User: My target is a bacterial ThiS family protein, and I have an 84-residue minibinder for it.

Target: MVRVVFTANLERHLSCPEETVSGTTVREALEAVFETQQQLRGYILDDQSRLRQHMVIFVDGQTIVDRVNLSDSISPDSEIYVMQALSGG

Starting binder: SLRRRLVAKALDELFDIATRAIKKGQVEEEAAYKVVGPFIQIFRNEPDLERAKRRVRRAIRRFVKKNGVPQKVLREMFEVVNAI

In silico complex, binder last:
């Protein structure tokens, strides 16, 4: 199961406990989180389901490549960190 | 697990330090991500906690030297890592 972790700079604005979900891409993992934490979707994704400019995602310590489709591959033991950009976006 | 929670808390503290340094113009945002990524990767992949902490401290020192970051920032980041 993939772990999705939200950092404290995001938690200051939203309740967003970490979750363990299934998925083979970043998008699949995020969509699974949104099923239980519906309020996060609009904060993380824009209305075209692209990653908002002020958001950064790491998969296993590396920033993702595909901010549009979120197609970056993940493995069953991956850790995904979702955070606001350090500059505030 | 307890280790993962401690590491996540430490990462949040490093984010706060980095954010303040970026706002003061002491470090570029892209450079800061080059420390954040290795922090996550080292703690994920290195099971020996003390070795992981040594590797992260080394990465932070290289980052500070390469980017001319003030020693105060280095000390703050070291305090976070040392507390894990």
């Amino acid at each position: 199961m993939v772990r999705v972790v939200f950092t404290a700079n995001l938690e200051r604005h939203l309740s967003c406990p970490e979750e363990t979900v299934s998925g083979t891409t970043v998008r699949e993992a995020l969509e699974a989180v949104f099923e239980t934490q519906q309020q996060l979707r609009g904060y993380i994704l824009d209305d075209q389901s692209r990653l908002r400019q002020h958001m950064v995602i790491f998969v296993d310590g590396q920033t993702i490549v595909d901010r549009v489709n979120l197609s970056d591959s993940i493995s069953p033991d991956s850790e995904i960190y979702v955070m606001q950009a350090l500059s505030g976006g | 697990s307890l280790r993962r929670r401690l590491v996540a808390k430490a990462l949040d503290e490093l984010f706060d330090i980095a954010t303040r340094a970026i706002k003061k113009g002491q470090v570029e945002e892209e450079a800061a991500y080059k420390v954040v990524g290795p922090f996550i990767q080292i703690f994920r992949n290195e099971p020996d906690l003390e070795r992981a902490k040594r590797r992260v401290r080394r990465a932070i020192r290289r980052f500070v030297k390469k980017n001319g970051v003030p020693q105060k920032v280095l000390r703050e980041m070291f305090e976070v890592v040392n507390a894990i």

Where is the site?

Expert: Two binder helices cover the target's strand residues Val56, Phe58, Tyr81 and Met83, its Asp60 loop and its C-terminal tail, Ala85 to Gly89. All structures and outcomes here are computed, not measured.

User: Is the K23A variant a stronger binder than the starting design?

Expert: No, it is predicted to be equivalent. Neither lysine nor alanine at this first-helix position holds a lasting contact with the target. The start remains the running best.

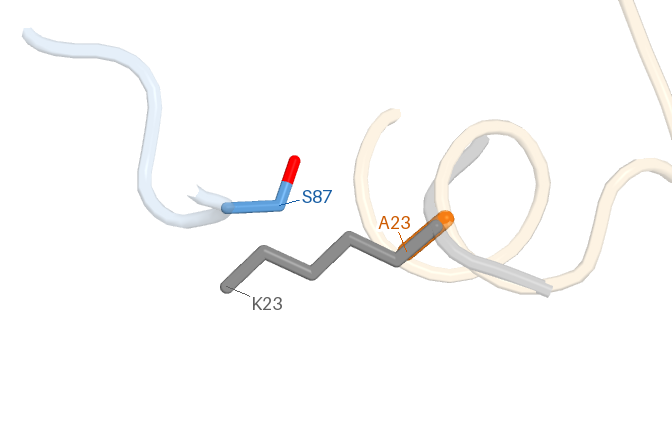
K23A near target Ser87, with the old binder overlaid on the new pose; the old side chain is gray, the new one orange and target residues blue. Here and below, any dashes link polar atoms that lie close in one sampled model; the text follows the consensus of the predictions, so the two can differ.

User: Would ordering F15W give me a better binder than I have now?

Expert: No, an equivalent one is expected. Binder Phe15 rests against target Thr7, Met83 and Leu86. Tryptophan spans target Met83 to Leu86 and hydrogen-bonds to the Gln84 backbone, but leaves Thr7, with no net benefit.

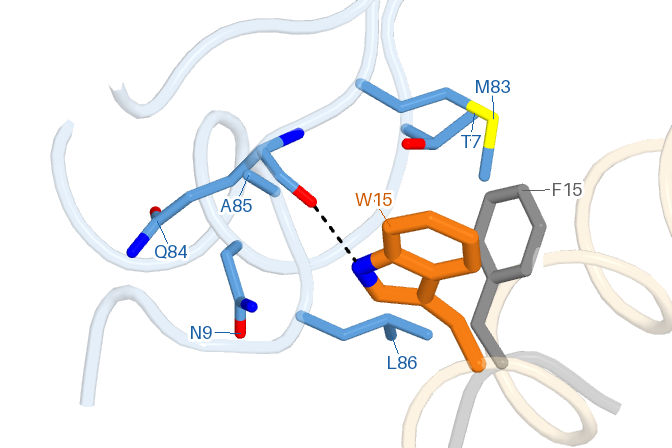
F15W beside target Thr7 and Met83 to Leu86.

User: Would you keep R4L or drop it?

Expert: Either way; predicted binding doesn't shift, so the running best stands. Binder Arg4 forms a salt bridge with target Glu18 but lies against the positive Arg3. Leucine meets target Val5 and Glu18 in a shifted pose. Losing an attraction and a repulsion may cancel out.

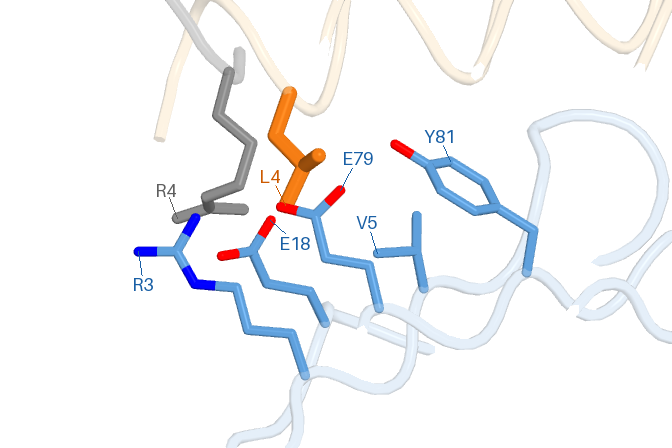
R4L among target Arg3, Val5 and Glu18.

User: Is binding enhanced by I40W/Q41N?

Expert: No, predicted binding is diminished. On the binder's second helix, Ile40 nestles against target Phe58, Gly61 and Tyr81, while Gln41 only grazes the target's Asp60 loop. Tryptophan may be too bulky there, but the variant cannot be placed reliably, and either change could be responsible.

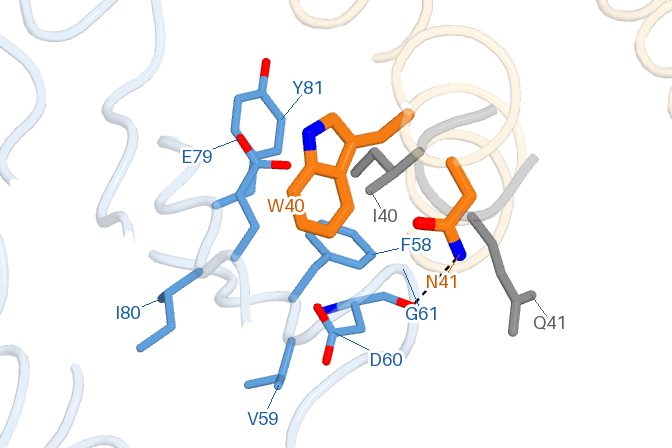
I40W/Q41N near target Phe58, Asp60, Gly61 and Tyr81.

User: Is Y33D worth synthesizing if my goal is tighter binding?

Expert: Probably not; modelled binding looks unchanged. Binder Tyr33 contacts target Val56, Phe58 and Leu86, whereas aspartate merely brushes Phe58 and Thr63. The pose moves and binder Asp12 gains hydrogen bonds to target Thr7 and Asn9, which may compensate.

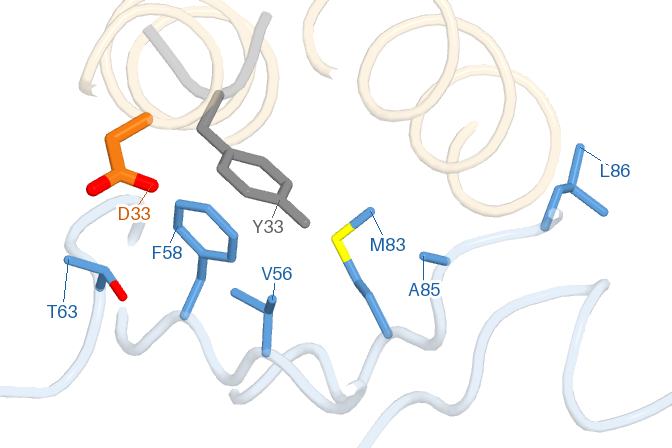
Y33D with target Val56, Phe58, Thr63 and Leu86.

User: What happens to binding with D12G/E29R?

Expert: It is predicted to rise sharply, making this the running best. Binder Asp12 gives up a hydrogen bond to target Ala8, and binder Glu29 loses those to target Leu86 and Ser87. Neither replacement makes much contact, but the binder repositions, bringing its Phe15 onto target Val56, Phe58 and Gln84. Better seating of that ring on a hydrophobic surface may explain the gain, though neither change can take the credit alone.

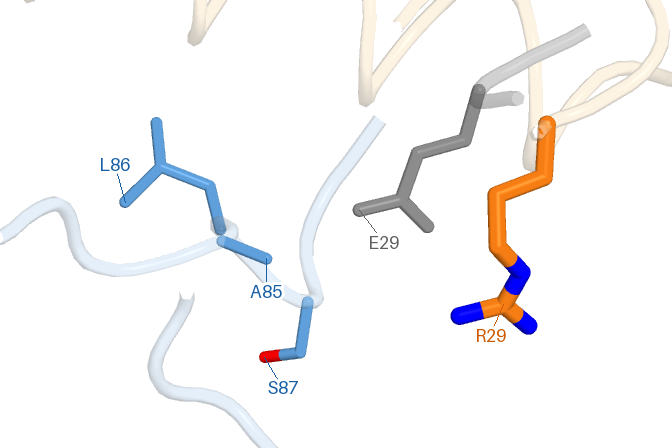
E29R near target Ala85, Leu86 and Ser87.

User: Is L11R/K23Q a stronger binder than the running best?

Expert: No, it is predicted to be much weaker. Binder Leu11 leans on target Tyr81. Arginine reaches Met83 as well, but puts a charge on a largely nonpolar surface, which is probably costly. Binder position 23 stays peripheral, and the salt bridge from binder Arg4 to target Glu18 disappears.

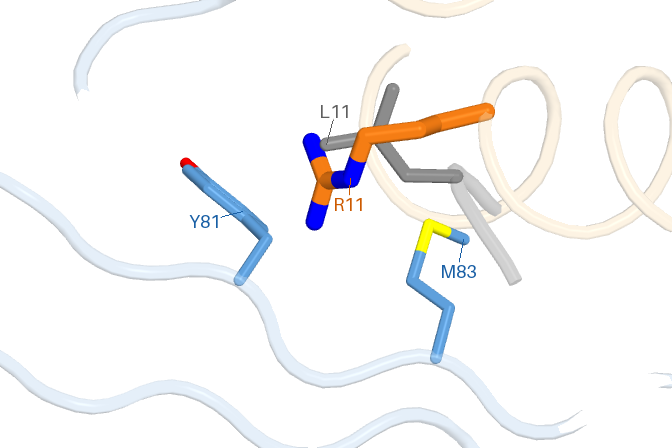
L11R against target Tyr81 and Met83.

User: Would ordering Q41H give me a better binder?

Expert: No, a far worse one is expected. In the current pose, binder Gln41 lies against target Asp60 and Gly61, while histidine finds no stable partner. Its shorter, stiffer side chain may be unable to follow that loop.

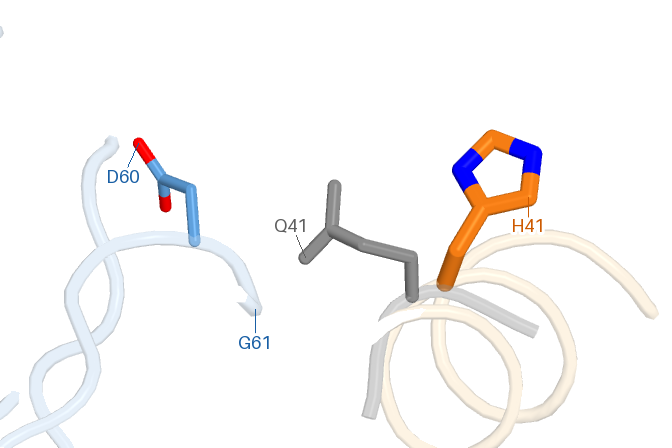
Q41H beside target Asp60 and Gly61.

User: Would you keep D16L or drop it?

Expert: Keep it; predicted binding improves, and it becomes the running best. Leucine retains the aspartate's contact with target Leu86 and adds Asn9. A nonpolar side chain plausibly suits Leu86 better than a charge does. Binder Thr19 also gains a hydrogen bond to the target's Leu86 backbone, and binder Ile22 reaches target Gly89.

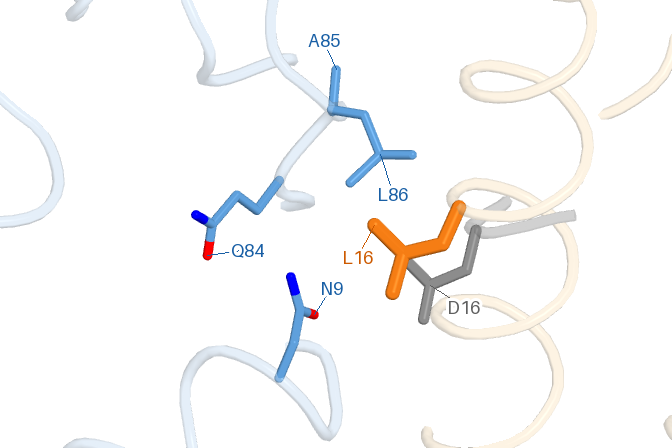
D16L with target Asn9, Gln84, Ala85 and Leu86.

User: Does R4Q/G37Q enhance binding?

Expert: No, computed binding is greatly diminished, and no dependable pose emerges. Glutamine cannot form binder Arg4's salt bridge, though losing it was tolerated with R4L. Binder Gly37 sits close to target Phe58 and Gly61, so a side chain there might crowd the interface, but this round doesn't separate the changes.

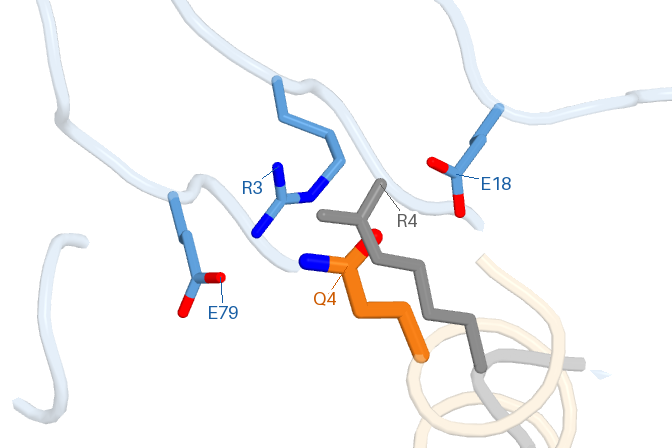
R4Q near target Arg3, Glu18 and Glu79.

User: Is F15R/R44E worth synthesizing for tighter binding?

Expert: No, it is predicted to bind far worse. Binder Phe15 occupies the target's hydrophobic patch, and binder Arg44 pairs with target Asp60 and Glu79. Burying a charge and setting an acid among acids could both hurt, although the variant's pose is too uncertain to show either.

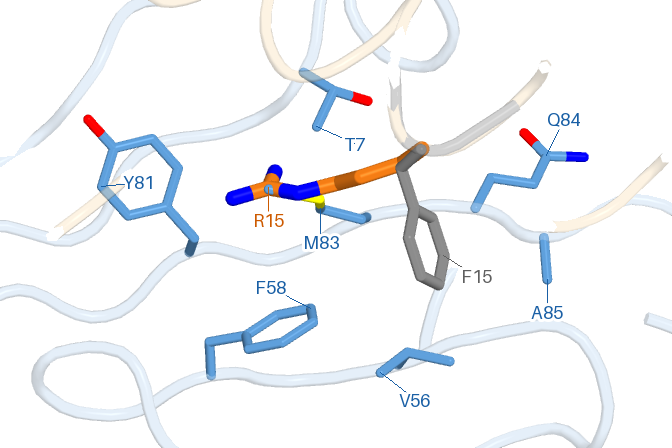
F15R overlaid on the earlier design's pose, with target Val56, Phe58 and Met83.

User: What happens to binding with R29A?

Expert: It is expected to go down. In the running best, binder Arg29 hydrogen-bonds to the backbone of target Gly89. Alanine cannot, and binder Ile22 loses touch with Gly89 too. The long arginine apparently helps hold the tail's tip.

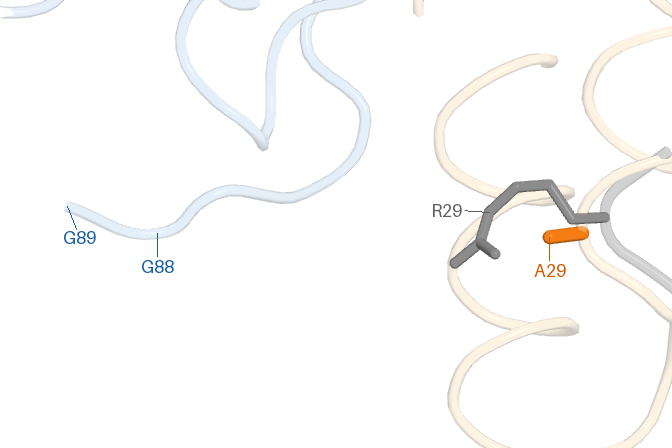
R29A near target Gly88 and Gly89.

User: Is R4G/V36P stronger than the running best?

Expert: No, it is modelled as equivalent and isn't carried forward. Proline keeps binder Val36's contacts with target Phe58 and Met83. Glycine sheds both the attraction to target Glu18 and the repulsion from Arg3, perhaps another even trade.

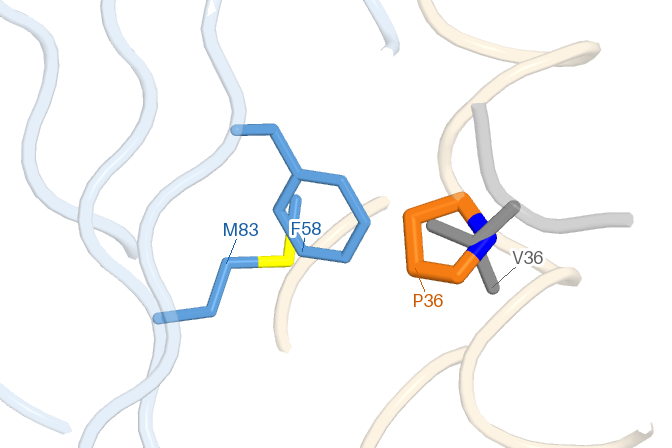
V36P against target Phe58 and Met83.

User: Would ordering K23A/Q41M give me a better binder?

Expert: Yes, a better one is predicted, and it becomes the running best. Binder Ala23 settles against target Gly88, which lysine only skims. Binder Met41 covers target Asp60 and Gly61 as glutamine does, with similar reach and flexibility but less polarity. K23A alone was neutral, hinting that methionine matters, but that was in a different pose, so both may contribute.

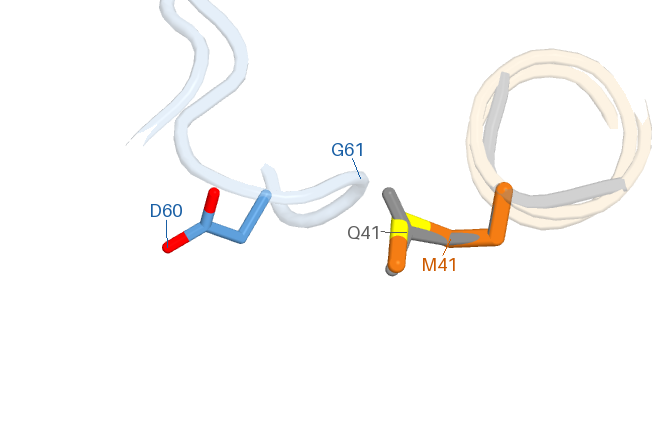
Q41M beside target Asp60 and Gly61.

User: Would you keep R4M/A8L or drop it?

Expert: Drop it; predicted binding suffers badly. Methionine forfeits the salt bridge to target Glu18. Leucine presses on target Val5 and Tyr81, which alanine hardly reaches, while binder Leu11 loses Tyr81. Since other Arg4 replacements were tolerated, the bulk at position 8 may be displacing a useful neighbor.

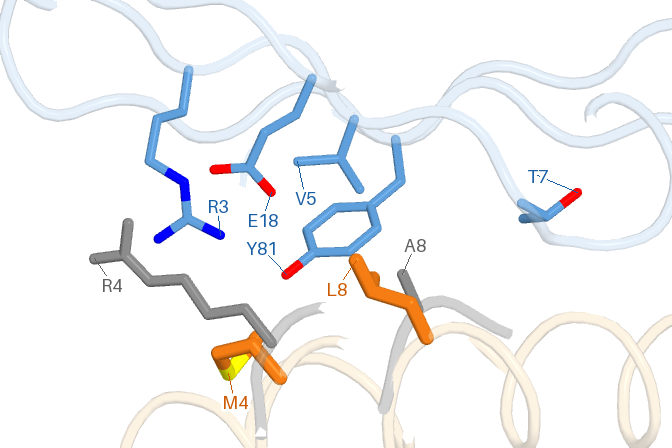
R4M/A8L among target Arg3, Val5, Glu18 and Tyr81.

User: Is binding enhanced by L11F/R29H?

Expert: No, it is strongly diminished in the prediction. Phenylalanine adds target Phe58 and Met83 to leucine's Tyr81 contact, but histidine loses arginine's hydrogen bond to target Gly89. Binder Thr19 and Ile22 also lose tail contacts. A looser tail may outweigh the added packing, or the ring may fit poorly.

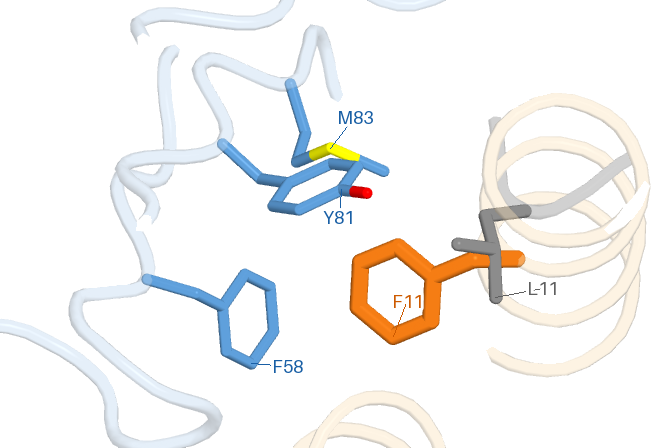
L11F with target Phe58, Tyr81 and Met83.

User: Is L16E/T19E worth synthesizing?

Expert: No, it is expected to bind much worse. Binder Glu16 exchanges leucine's contact with target Leu86 for Asn9 and a salt bridge to Arg12. Binder Glu19 keeps threonine's hydrogen bond to target Leu86 but loses Gly89. The salt bridge seemingly cannot repay the cost of two charges beside the tail.

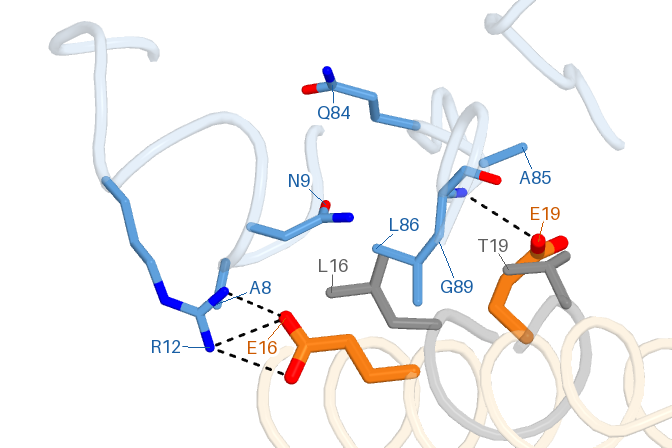
L16E/T19E with target Asn9, Arg12, Leu86 and Gly89.

User: What happens to binding with L16D/T19E?

Expert: It is predicted to fall steeply. Binder Asp16 hydrogen-bonds to target Asn9 but leaves Leu86, and binder positions 19, 22 and 23 lose the target's terminal glycines. This agrees with the earlier preference for leucine over aspartate, though T19E's own share is unresolved.

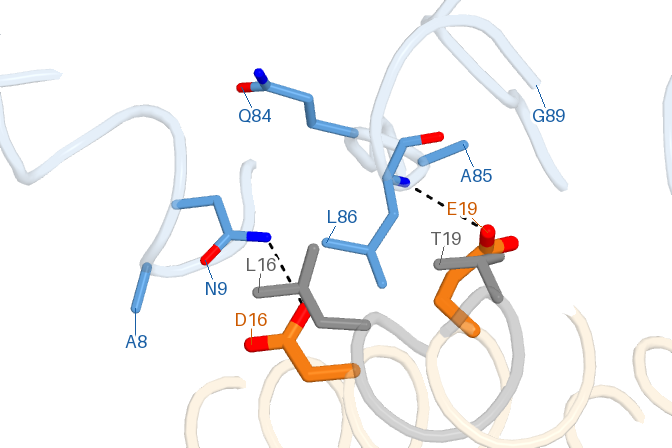
L16D/T19E with target Asn9, Ala85, Leu86 and Gly89.

User: Which design is best overall?

Expert: The one carrying D12G/D16L/K23A/E29R/Q41M. It is predicted to bind far better than the start, with a confidently modelled interface.

Final binder: SLRRRLVAKALGELFLIATRAIAKGQVEREAAYKVVGPFIMIFRNEPDLERAKRRVRRAIRRFVKKNGVPQKVLREMFEVVNAI

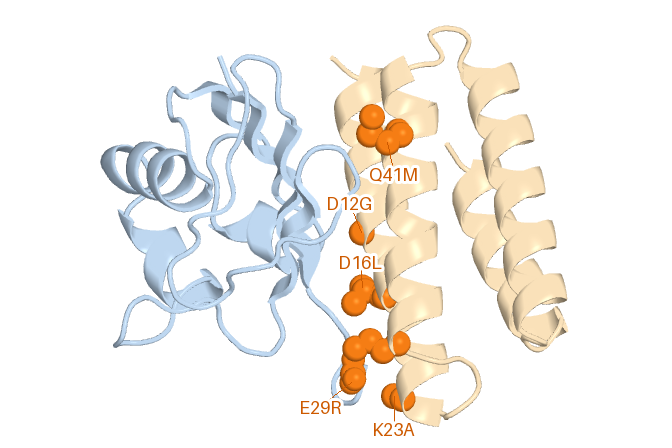
The final complex, with the target pale blue, the binder pale orange and side chains that differ from the start as orange spheres.

User: What does this target want from a binder?

Expert: The predictions favor a hydrophobic center, with binder Leu11, Phe15, Val36 and Ile40 covering target Val56, Phe58, Tyr81 and Met83. Along the target's tail, they favor nonpolar Leu16, small Ala23, and hydrogen bonds from Thr19 and Arg29 to the target backbone, in the pose that arrives with D12G/E29R. At the target's Asp60 loop, they favor the binder's flexible Met41 and positive Arg44.

They disfavor histidine at binder position 41, alanine at 29 and acids at 16. Judging only from paired changes, they also caution against charges at 11, 15 or 19, an acid at 44, and added bulk at 8, 11, 37 or 40. Position 4 looks more forgiving, and extra contacts alone don't ensure better predicted binding.